Designing a minibinder for a Natrialbaceae ester cyclase

The target is an ester cyclase from Natrialbaceae, possibly a single domain of the full protein.

Target sequence: MTAPPRSEANKAIVDRWVAEYWDERNPDIVDELAADDMLLRYPLGGESRGHEEIKTRIIGFDGLFPDYNCELTAELIAEGDRVVALWEAEGTHTGPAWELPIGVLPAGSGRTIRYTGIAVYRVRDGKIIEEYGEGDYLGVVRQLGLVDP

Starting binder, 70 residues: GEEEYQKNLAEIKRILDKVAGVDSKYAKVALANARYFYERAKEDPGYVPYAYKALRLAFRLFPELEELVQ

Here is the predicted structure of the unmutated complex.
């Protein structure tokens, strides 16, 4: 029995991360898959570094969108230490007020978002060291009613 | 029913009161979700499960909170 190629092993790590961290919003997966100093960065959510901040981030996000779900829309792409994920996500804002750079989303707005994005992961020694994502955040802020269409 | 709903509200409130003095920056963020959904649950029973979910996640991240509730 041989270990899978590095690219396949890295894809497996990212596949679990998307399913457990983002789709299920399970903070425990951070202990298993994230490097101690992992950097997670997205335009609207900002930066989180290290296990404590990354766990707190997903707990906060789960409060905002308790029904959030996220799934891959294509097979993962891997080269070297990087993995690229194309994804789609949706959720309804039933949680607390959400303060964003462009304004405040009032608590319990009932607004539903559905959007797509791309995330680039770096994996080292079987752990994610970086996740940098981009998405249709203009669409998101329009769906949330924070800007005119 | 109504009796179970009131029992759940009282239990959630009891737990939130026990952890109200927590000083940790990160614990406070996790517990804010639970307090928010508790306040919503007082007006809409459908939020009772959300309040409990938020408490369970907070205790998974900060196990020391369970000692305050015991």
């Amino acid at each position: 029995m041989t270990a899978p190629p590095r690219s396949e092993a890295n894809k497996a790590i990212v596949d679990r991360w998307v399913a457990e961290y983002w789709d299920e919003r399970n903070p425990d997966i951070v202990d298993e898959l994230a490097a101690d100093d992992m950097l997670l960065r997205y335009p609207l959510g900002g930066e989180s570094r290290g296990h404590e901040e990354i766990k707190t981030r997903i707990i906060g996000f789960d409060g905002l969108f308790p029904d959030y779900n996220c799934e891959l829309t294509a097979e993962l792409i891997a080269e070297g230490d990087r993995v690229v994920a194309l994804w789609e996500a949706e959720g309804t804002h039933t949680g607390p007020a959400w303060e964003l750079p462009i304004g405040v989303l009032p608590a319990g707005s009932g607004r539903t978002i559905r959007y797509t994005g791309i995330a680039v992961y770096r994996v080292r020694d079987g752990k994610i060291i970086e996740e940098y994502g981009e998405g249709d955040y203009l669409g998101v802020v329009r769906q949330l009613g924070l800007v005119d269409p | 029913g109504e009796e179970e709903y009131q029992k759940n509200l009282a239990e959630i409130k009891r737990i939130l009161d026990k952890v109200a003095g927590v000083d940790s920056k990160y614990a406070k963020v996790a517990l804010a979700n639970a307090r928010y959904f508790y306040e919503r649950a007082k007006e809409d029973p459908g939020y009772v499960p959300y309040a409990y979910k938020a408490l369970r996640l907070a205790f998974r991240l900060f196990p020391e909170l369970e000692e305050l509730v015991q």

The site on the target combines a helical surface from H51 to L64, a charged patch from E24 to D28, and loops carrying P66, T94 to P96, A107 and G108. The binder faces it with its second and third helices. All structures and binding outcomes here are computed, and none is measured. Each round mutates the template, meaning the best design so far, and is compared with it.

Round 1. Q: Does Y36->M/R40->Y/R60->F improve complementarity at the interface with the target? A: No, predicted binding worsens, and the variant cannot be placed reliably on the target. In the template, binder Y36 hydrogen bonds to the backbone of target T94, G95 and G108, while binder R40 only grazes that region. Binder R60 hydrogen bonds to target N26 and forms a salt bridge with D28. Methionine and phenylalanine are poor substitutes for such polar groups, though no one mutation can be blamed.

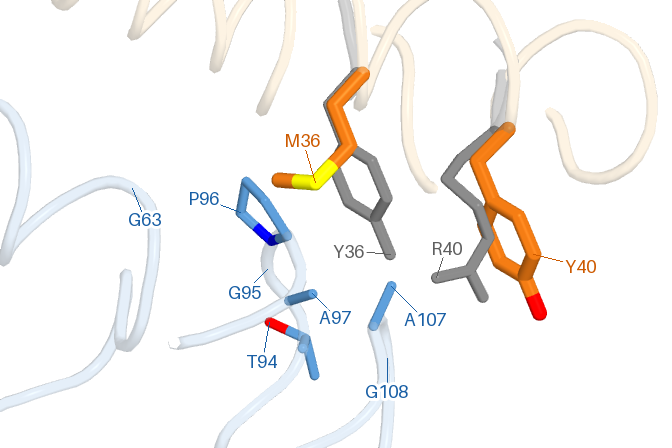
Y36->M/R40->Y laid onto the template's pose near target T94 to P96 and G108, with old side chains gray, new ones orange and target residues blue. In every panel, a dashed line is a polar contact in that particular model; some don't hold up in repeat predictions, and the text doesn't count them.

Round 2. Q: Does Y26->F strengthen the binding of the binder to the target? A: No, binding is predicted to get weaker, with no dependable pose. Binder Y26 rests against target E52 and T56. Phenylalanine keeps the ring and drops only the hydroxyl, which may suit these polar neighbors. That hydroxyl has no modelled hydrogen bond here, so the contacts leave the loss unexplained.

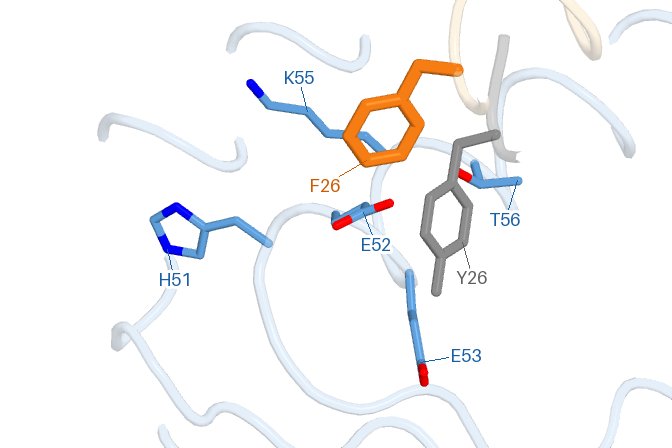
Y26->F beside target E52, K55 and T56.

Round 3. Q: If the binder carried F37->M/R40->K/Y50->R/L57->A, would its binding to the target get stronger? A: No, it would be expected to weaken instead, and its placement becomes uncertain. Binder F37 lies against target G63, P66 and G95, binder Y50 against target P66, and binder L57 against target P27. Glycines and prolines offer good surfaces for rings and other nonpolar groups. Trading two rings for flexible chains while shortening the leucine probably gives up too much packing.

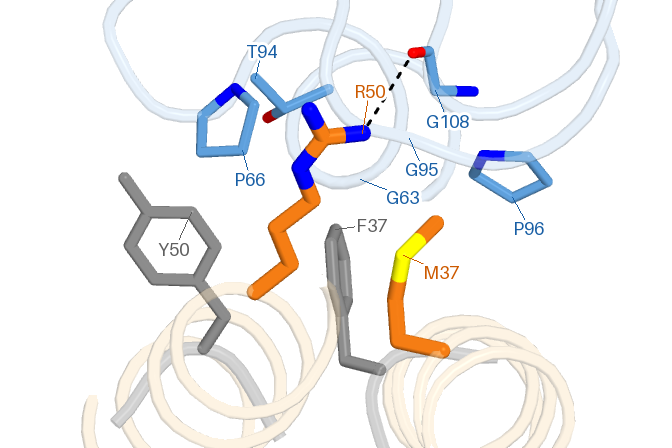
F37->M/Y50->R near target G63, P66 and G95.

Round 4. Q: Tighter or looser binding after Y26->R/Y36->W/R40->S/Y47->Q? A: Looser, by prediction, and no convincing complex emerges. Binder R40 and Y47 only brush target T94, so the likelier causes are the loss of the ring at binder 26 and the bulkier tryptophan at 36, which may not fit the target loops as tyrosine does. These effects cannot be separated.

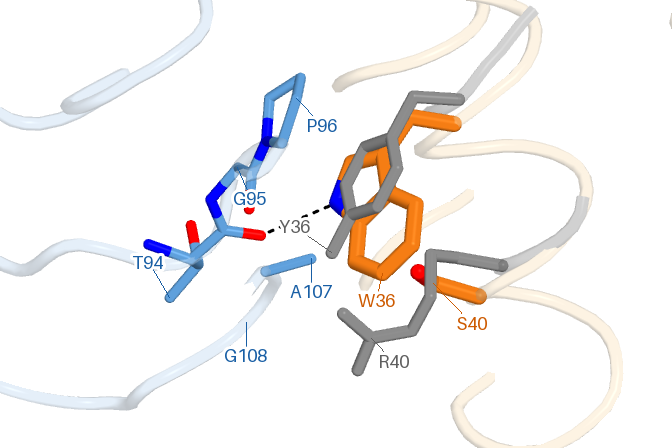
Y36->W/R40->S near target T94, G95, P96 and G108.

Round 5. Q: Does the Y36->E/R40->L/Y50->E/L61->N variant weaken or strengthen the association of the binder with the target? A: It weakens the predicted association and leaves the pose in doubt. Glutamates replace the binder rings that cover target P96 and P66, and asparagine replaces the leucine touching target I59. Polar groups are costly to bury against nonpolar surfaces, and extra negative charge may also sit badly on this acidic target.

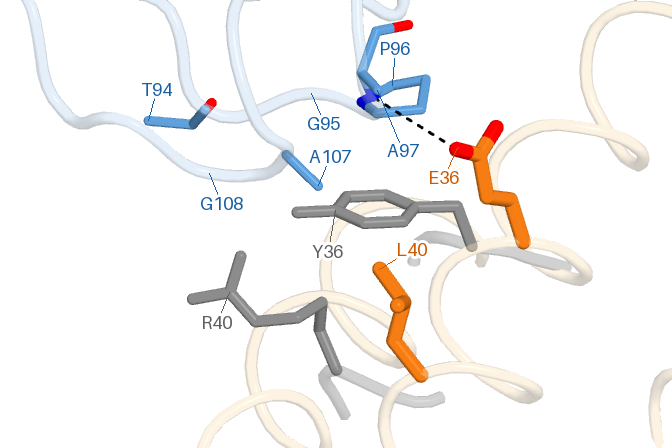
Y36->E/R40->L near target T94 to P96, A107 and G108.

Round 6. Q: Does R40->P/Y50->N/K53->N/R60->F improve the fit with the target? A: No, modelled binding worsens, with no trustworthy pose. Binder K53 sits near the like charge of target R25 but pairs with target D62, just as binder R60 pairs with target D28. The mutations remove both positive charges and the ring over target P66, and put a proline into the binder's second helix. Any of these could contribute.

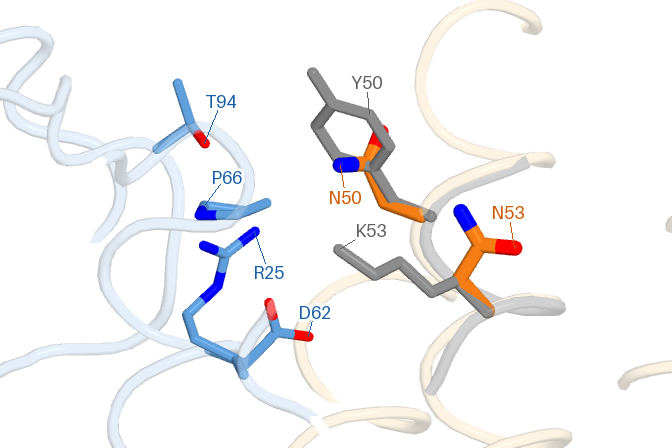
K53->N/Y50->N laid onto the template's pose near target R25, D62 and P66.

Round 7. Q: Does F37->I strengthen binding to the target? A: No, predicted binding gets weaker, and the binder has no clear placement. Isoleucine is still hydrophobic, but it is shorter and branched. It probably cannot span target G63, P66 and G95 as the flat ring does, suggesting that shape matters here.

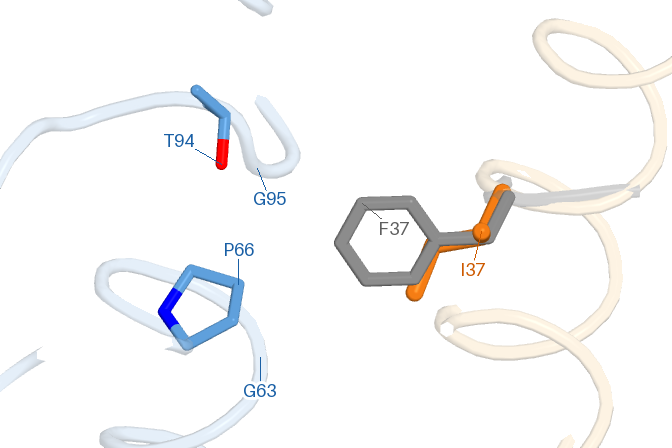
F37->I laid onto the template's pose near target G63, P66 and G95.

Round 8. Q: If the binder carried Y26->F/Y36->K/Y47->V/F62->Q, would it bind more strongly? A: No, binding would be expected to weaken, again without a reliable pose. Y26->F is already unfavorable alone, and lysine at binder 36 lacks a ring to lay against target G95 and P96. Binder Y47 and F62 have little or no contact to lose.

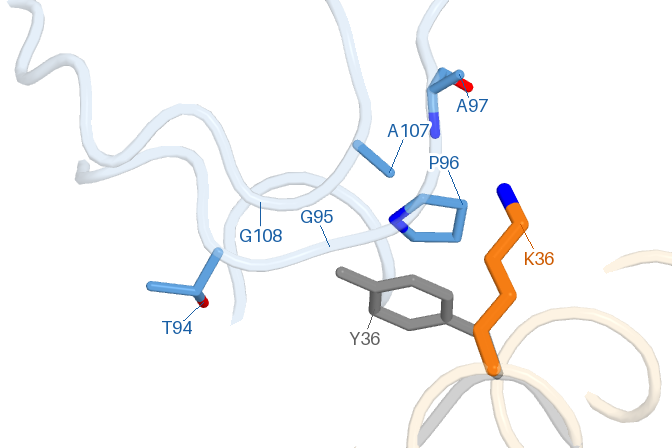
Y36->K laid onto the template's pose near target G95, P96 and G108.

Round 9. Q: Tighter or looser binding after F37->Y? A: Much tighter, according to the prediction. The phenylalanine only packs, against target G63, P66 and G95. The tyrosine packs against target G63 and T94 and adds hydrogen bonds to T94 and to the backbone of G63 and G95. Glycine leaves its backbone accessible, so a ring tipped with a hydroxyl can plausibly both cover this surface and anchor to it. This variant becomes the template.

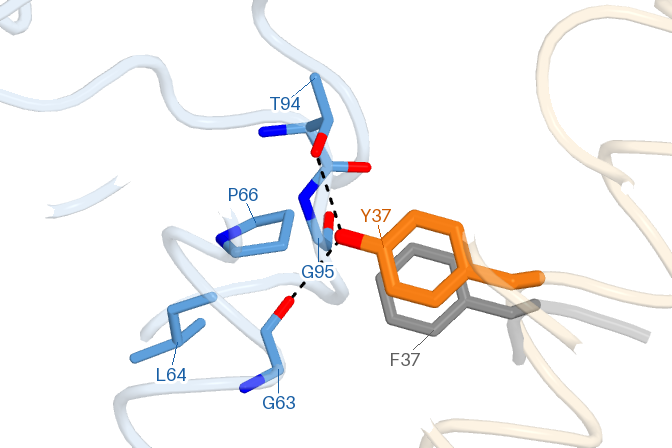
F37->Y among target G63, P66, T94 and G95.

Round 10. Q: Does the Y36->H/K53->R variant weaken or strengthen the association? A: It strengthens it in the model, and both mutations carry forward. Binder H36 keeps the tyrosine's hydrogen bonds to the backbone of target T94 and G95 and its packing on G95 and P96, but no longer reaches G108. Binder R53 keeps the salt bridge to target D62, still near R25, and lacks the lysine's hydrogen bond to the P66 backbone. Binder R60 gains packing against target D28. A compact polar ring seems sufficient at binder 36, but the contacts do not clearly explain the gain.

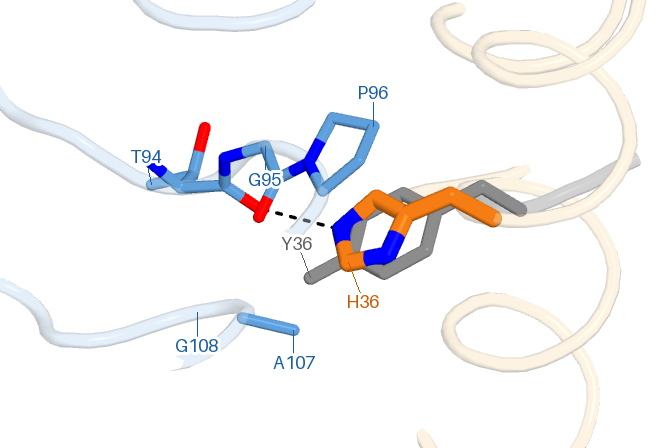
Y36->H beside target T94, G95, P96 and G108.

Round 11. Q: Does Y37->G/Y47->R/L57->V/L61->H improve complementarity with the target? A: No, predicted binding worsens sharply, and no credible pose remains. Glycine removes the whole side chain linking binder 37 to target G63, T94 and G95, and tends to destabilize helices. That is a likely cause, although the mutations also disturb binder L57, which touches target P27 and I59, and binder L61, which touches target K55 and I59.

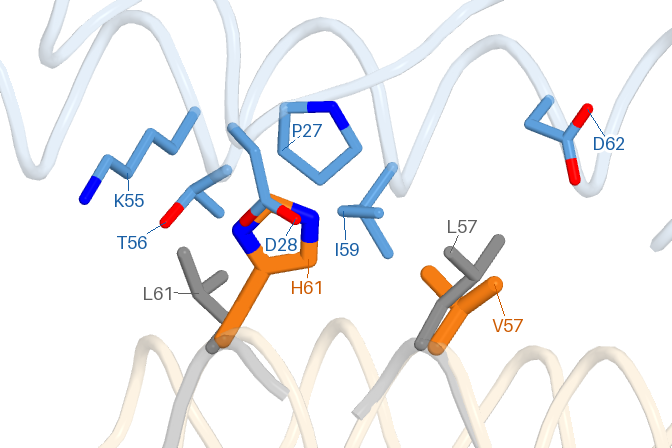
L61->H/L57->V laid onto the template's pose near target P27, K55 and I59.

Round 12. Q: Does Y37->M/R60->A strengthen the binder's hold on the target? A: No, computed binding gets far weaker, and the placement is unreliable. Methionine has neither the ring nor the hydroxyl of binder Y37, and alanine cannot form the salt bridge from binder R60 to target D28. Polar anchors at both ends of the site go together, so their shares of the loss are unknown.

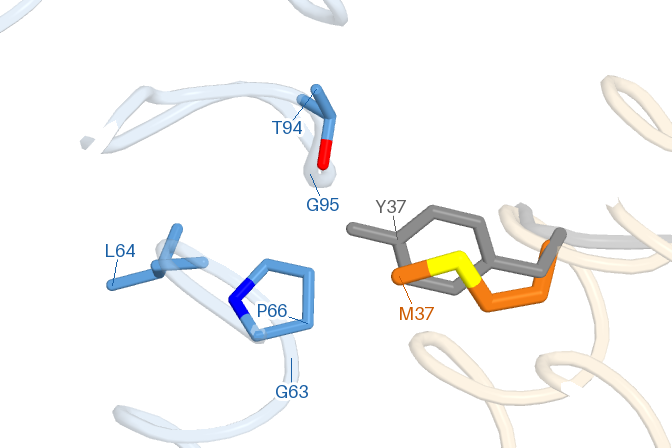
Y37->M laid onto the template's pose near target G63, T94 and G95.

Round 13. Q: If the binder carried L61->A, would its binding get stronger? A: Yes, it would be expected to get stronger, and the mutation joins the template. The leucine lies against target K55 and I59, whereas the alanine touches target P27. Binder R60 loses its packing against target D28. Leucine may be slightly too large here, with a smaller side chain letting the helix settle toward target P27.

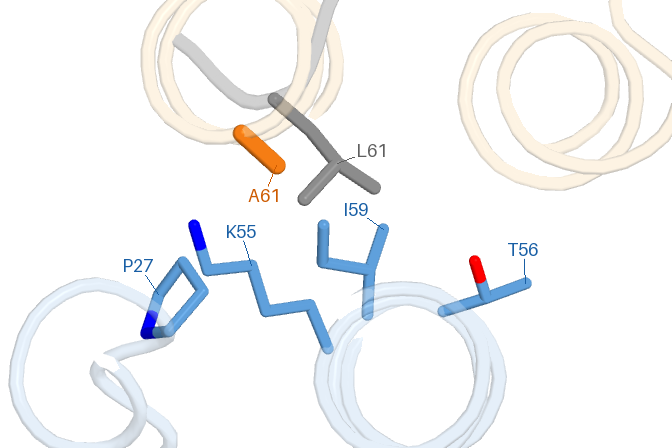
L61->A near target P27, K55 and I59.

Round 14. Q: Tighter or looser binding after V19->T/A32->G/A61->V? A: Tighter, as modelled, and all three mutations are kept. Binder V61 retains the alanine's contact with target P27 and also reaches K55 and I59. Binder A30 and L57 gain packing against target I59, and binder R60 against target D28. Binder G32 just grazes target P96, and binder 19 stays out of contact. Valine plausibly fills the space without leucine's length, though it is not tested alone.

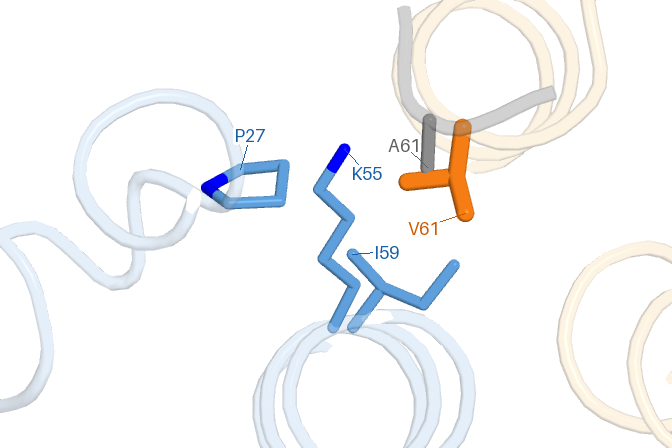
A61->V among target P27, K55 and I59.

Round 15. Q: Does the K7->A/S24->N/R40->A variant weaken or strengthen the association? A: It does neither in the prediction, so the template stands. Binder R40 gives up a hydrogen bond it now makes to the backbone of target T94, binder N24 lightly brushes target E52, and binder 7 remains out of contact. The lost bond seems dispensable, perhaps because binder H36 and Y37 already hold that loop.

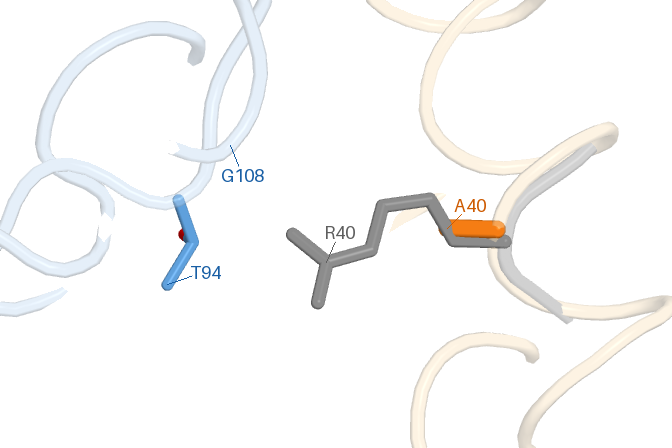
R40->A near target T94 and G108.

Round 16. Q: Does R35->Q improve complementarity at the interface? A: No, predicted binding is essentially unchanged, and the mutation is not kept. Neither side chain at binder 35 makes lasting contact with the target, which probably explains why losing the charge matters so little.

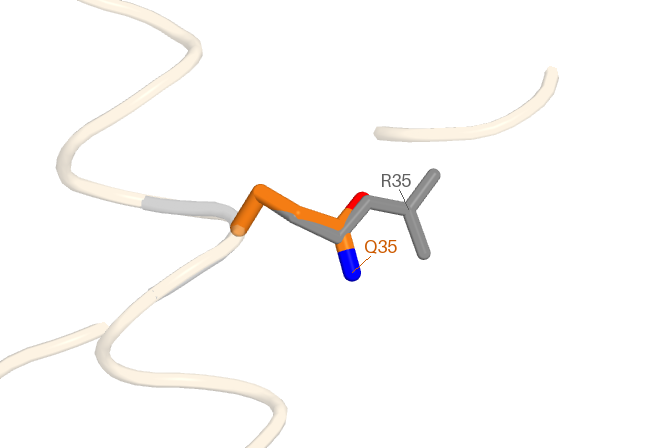
R35->Q, with no target residue close enough to be drawn.

Round 17. Q: Does K7->A/Y47->L/L57->M/F62->A strengthen binding to the target? A: Yes, it strengthens predicted binding, and these mutations are adopted. Binder M57 touches target P27, I59 and D62, as the leucine does. Binder 47 loses a slight contact with target T94, binder 62 loses slight contacts with target E52, T56 and I59, and binder 7 still touches nothing. Binder K25 gains a salt bridge to target E52. Binder Y26 shifts onto target K55 and I59, giving up packing on E53 and T56 and a hydrogen bond to E53. Removing the bulky binder F62 may allow this shift, but no mutation is isolated.

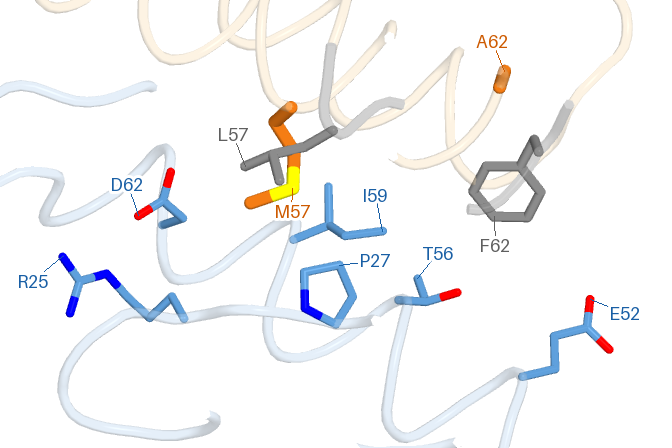
L57->M/F62->A near target P27, E52, T56, I59 and D62.

The round 17 variant is the best design overall, with a confidently modelled interface and far better predicted binding than the start.

Final binder sequence: GEEEYQANLAEIKRILDKTAGVDSKYAKVALGNARHYYERAKEDPGLVPYAYRALRMAFRVAPELEELVQ

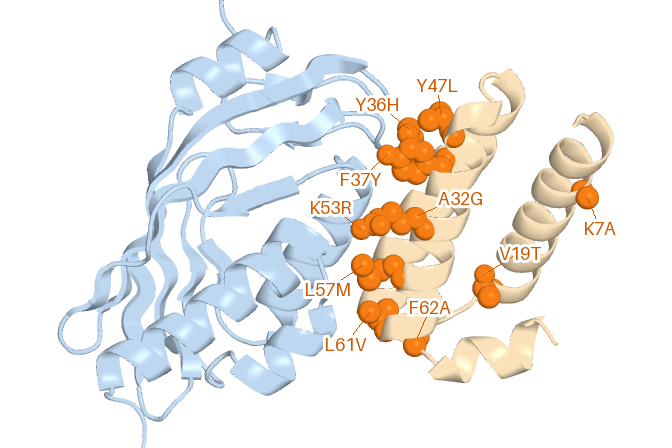
The final complex, with the target pale blue, the binder pale orange and side chains that differ from the start as orange spheres.

What does this target want from a binder? The predictions favor rings that also hydrogen bond to its exposed backbone. The clearest case is tyrosine at binder 37, bridging target G63, T94 and G95. Histidine at binder 36 serves the neighboring target loop, binder N33 bonds to the backbone of target I59, and binder Y50 covers target P66.

Around target P27 and I59, the predictions favor modest nonpolar side chains: valine at binder 29, methionine or leucine at 57, and valine or alanine over leucine at 61, with tyrosine retained at 26. Positive groups suit the acidic rim, where binder K25 pairs with target E52, binder R53 pairs with target D62, and binder R60 lies against target D28 while bonding to N26.

Binder 7, 35 and 40 appear tolerant of the alanine or glutamine tried in the later templates. The predictions argue against losing the ring at binder 37 or the hydroxyl at 26. They also disfavor stripping the charge from binder 53 or 60 and placing charged residues at 36 or 50, although that evidence comes only from combined mutations.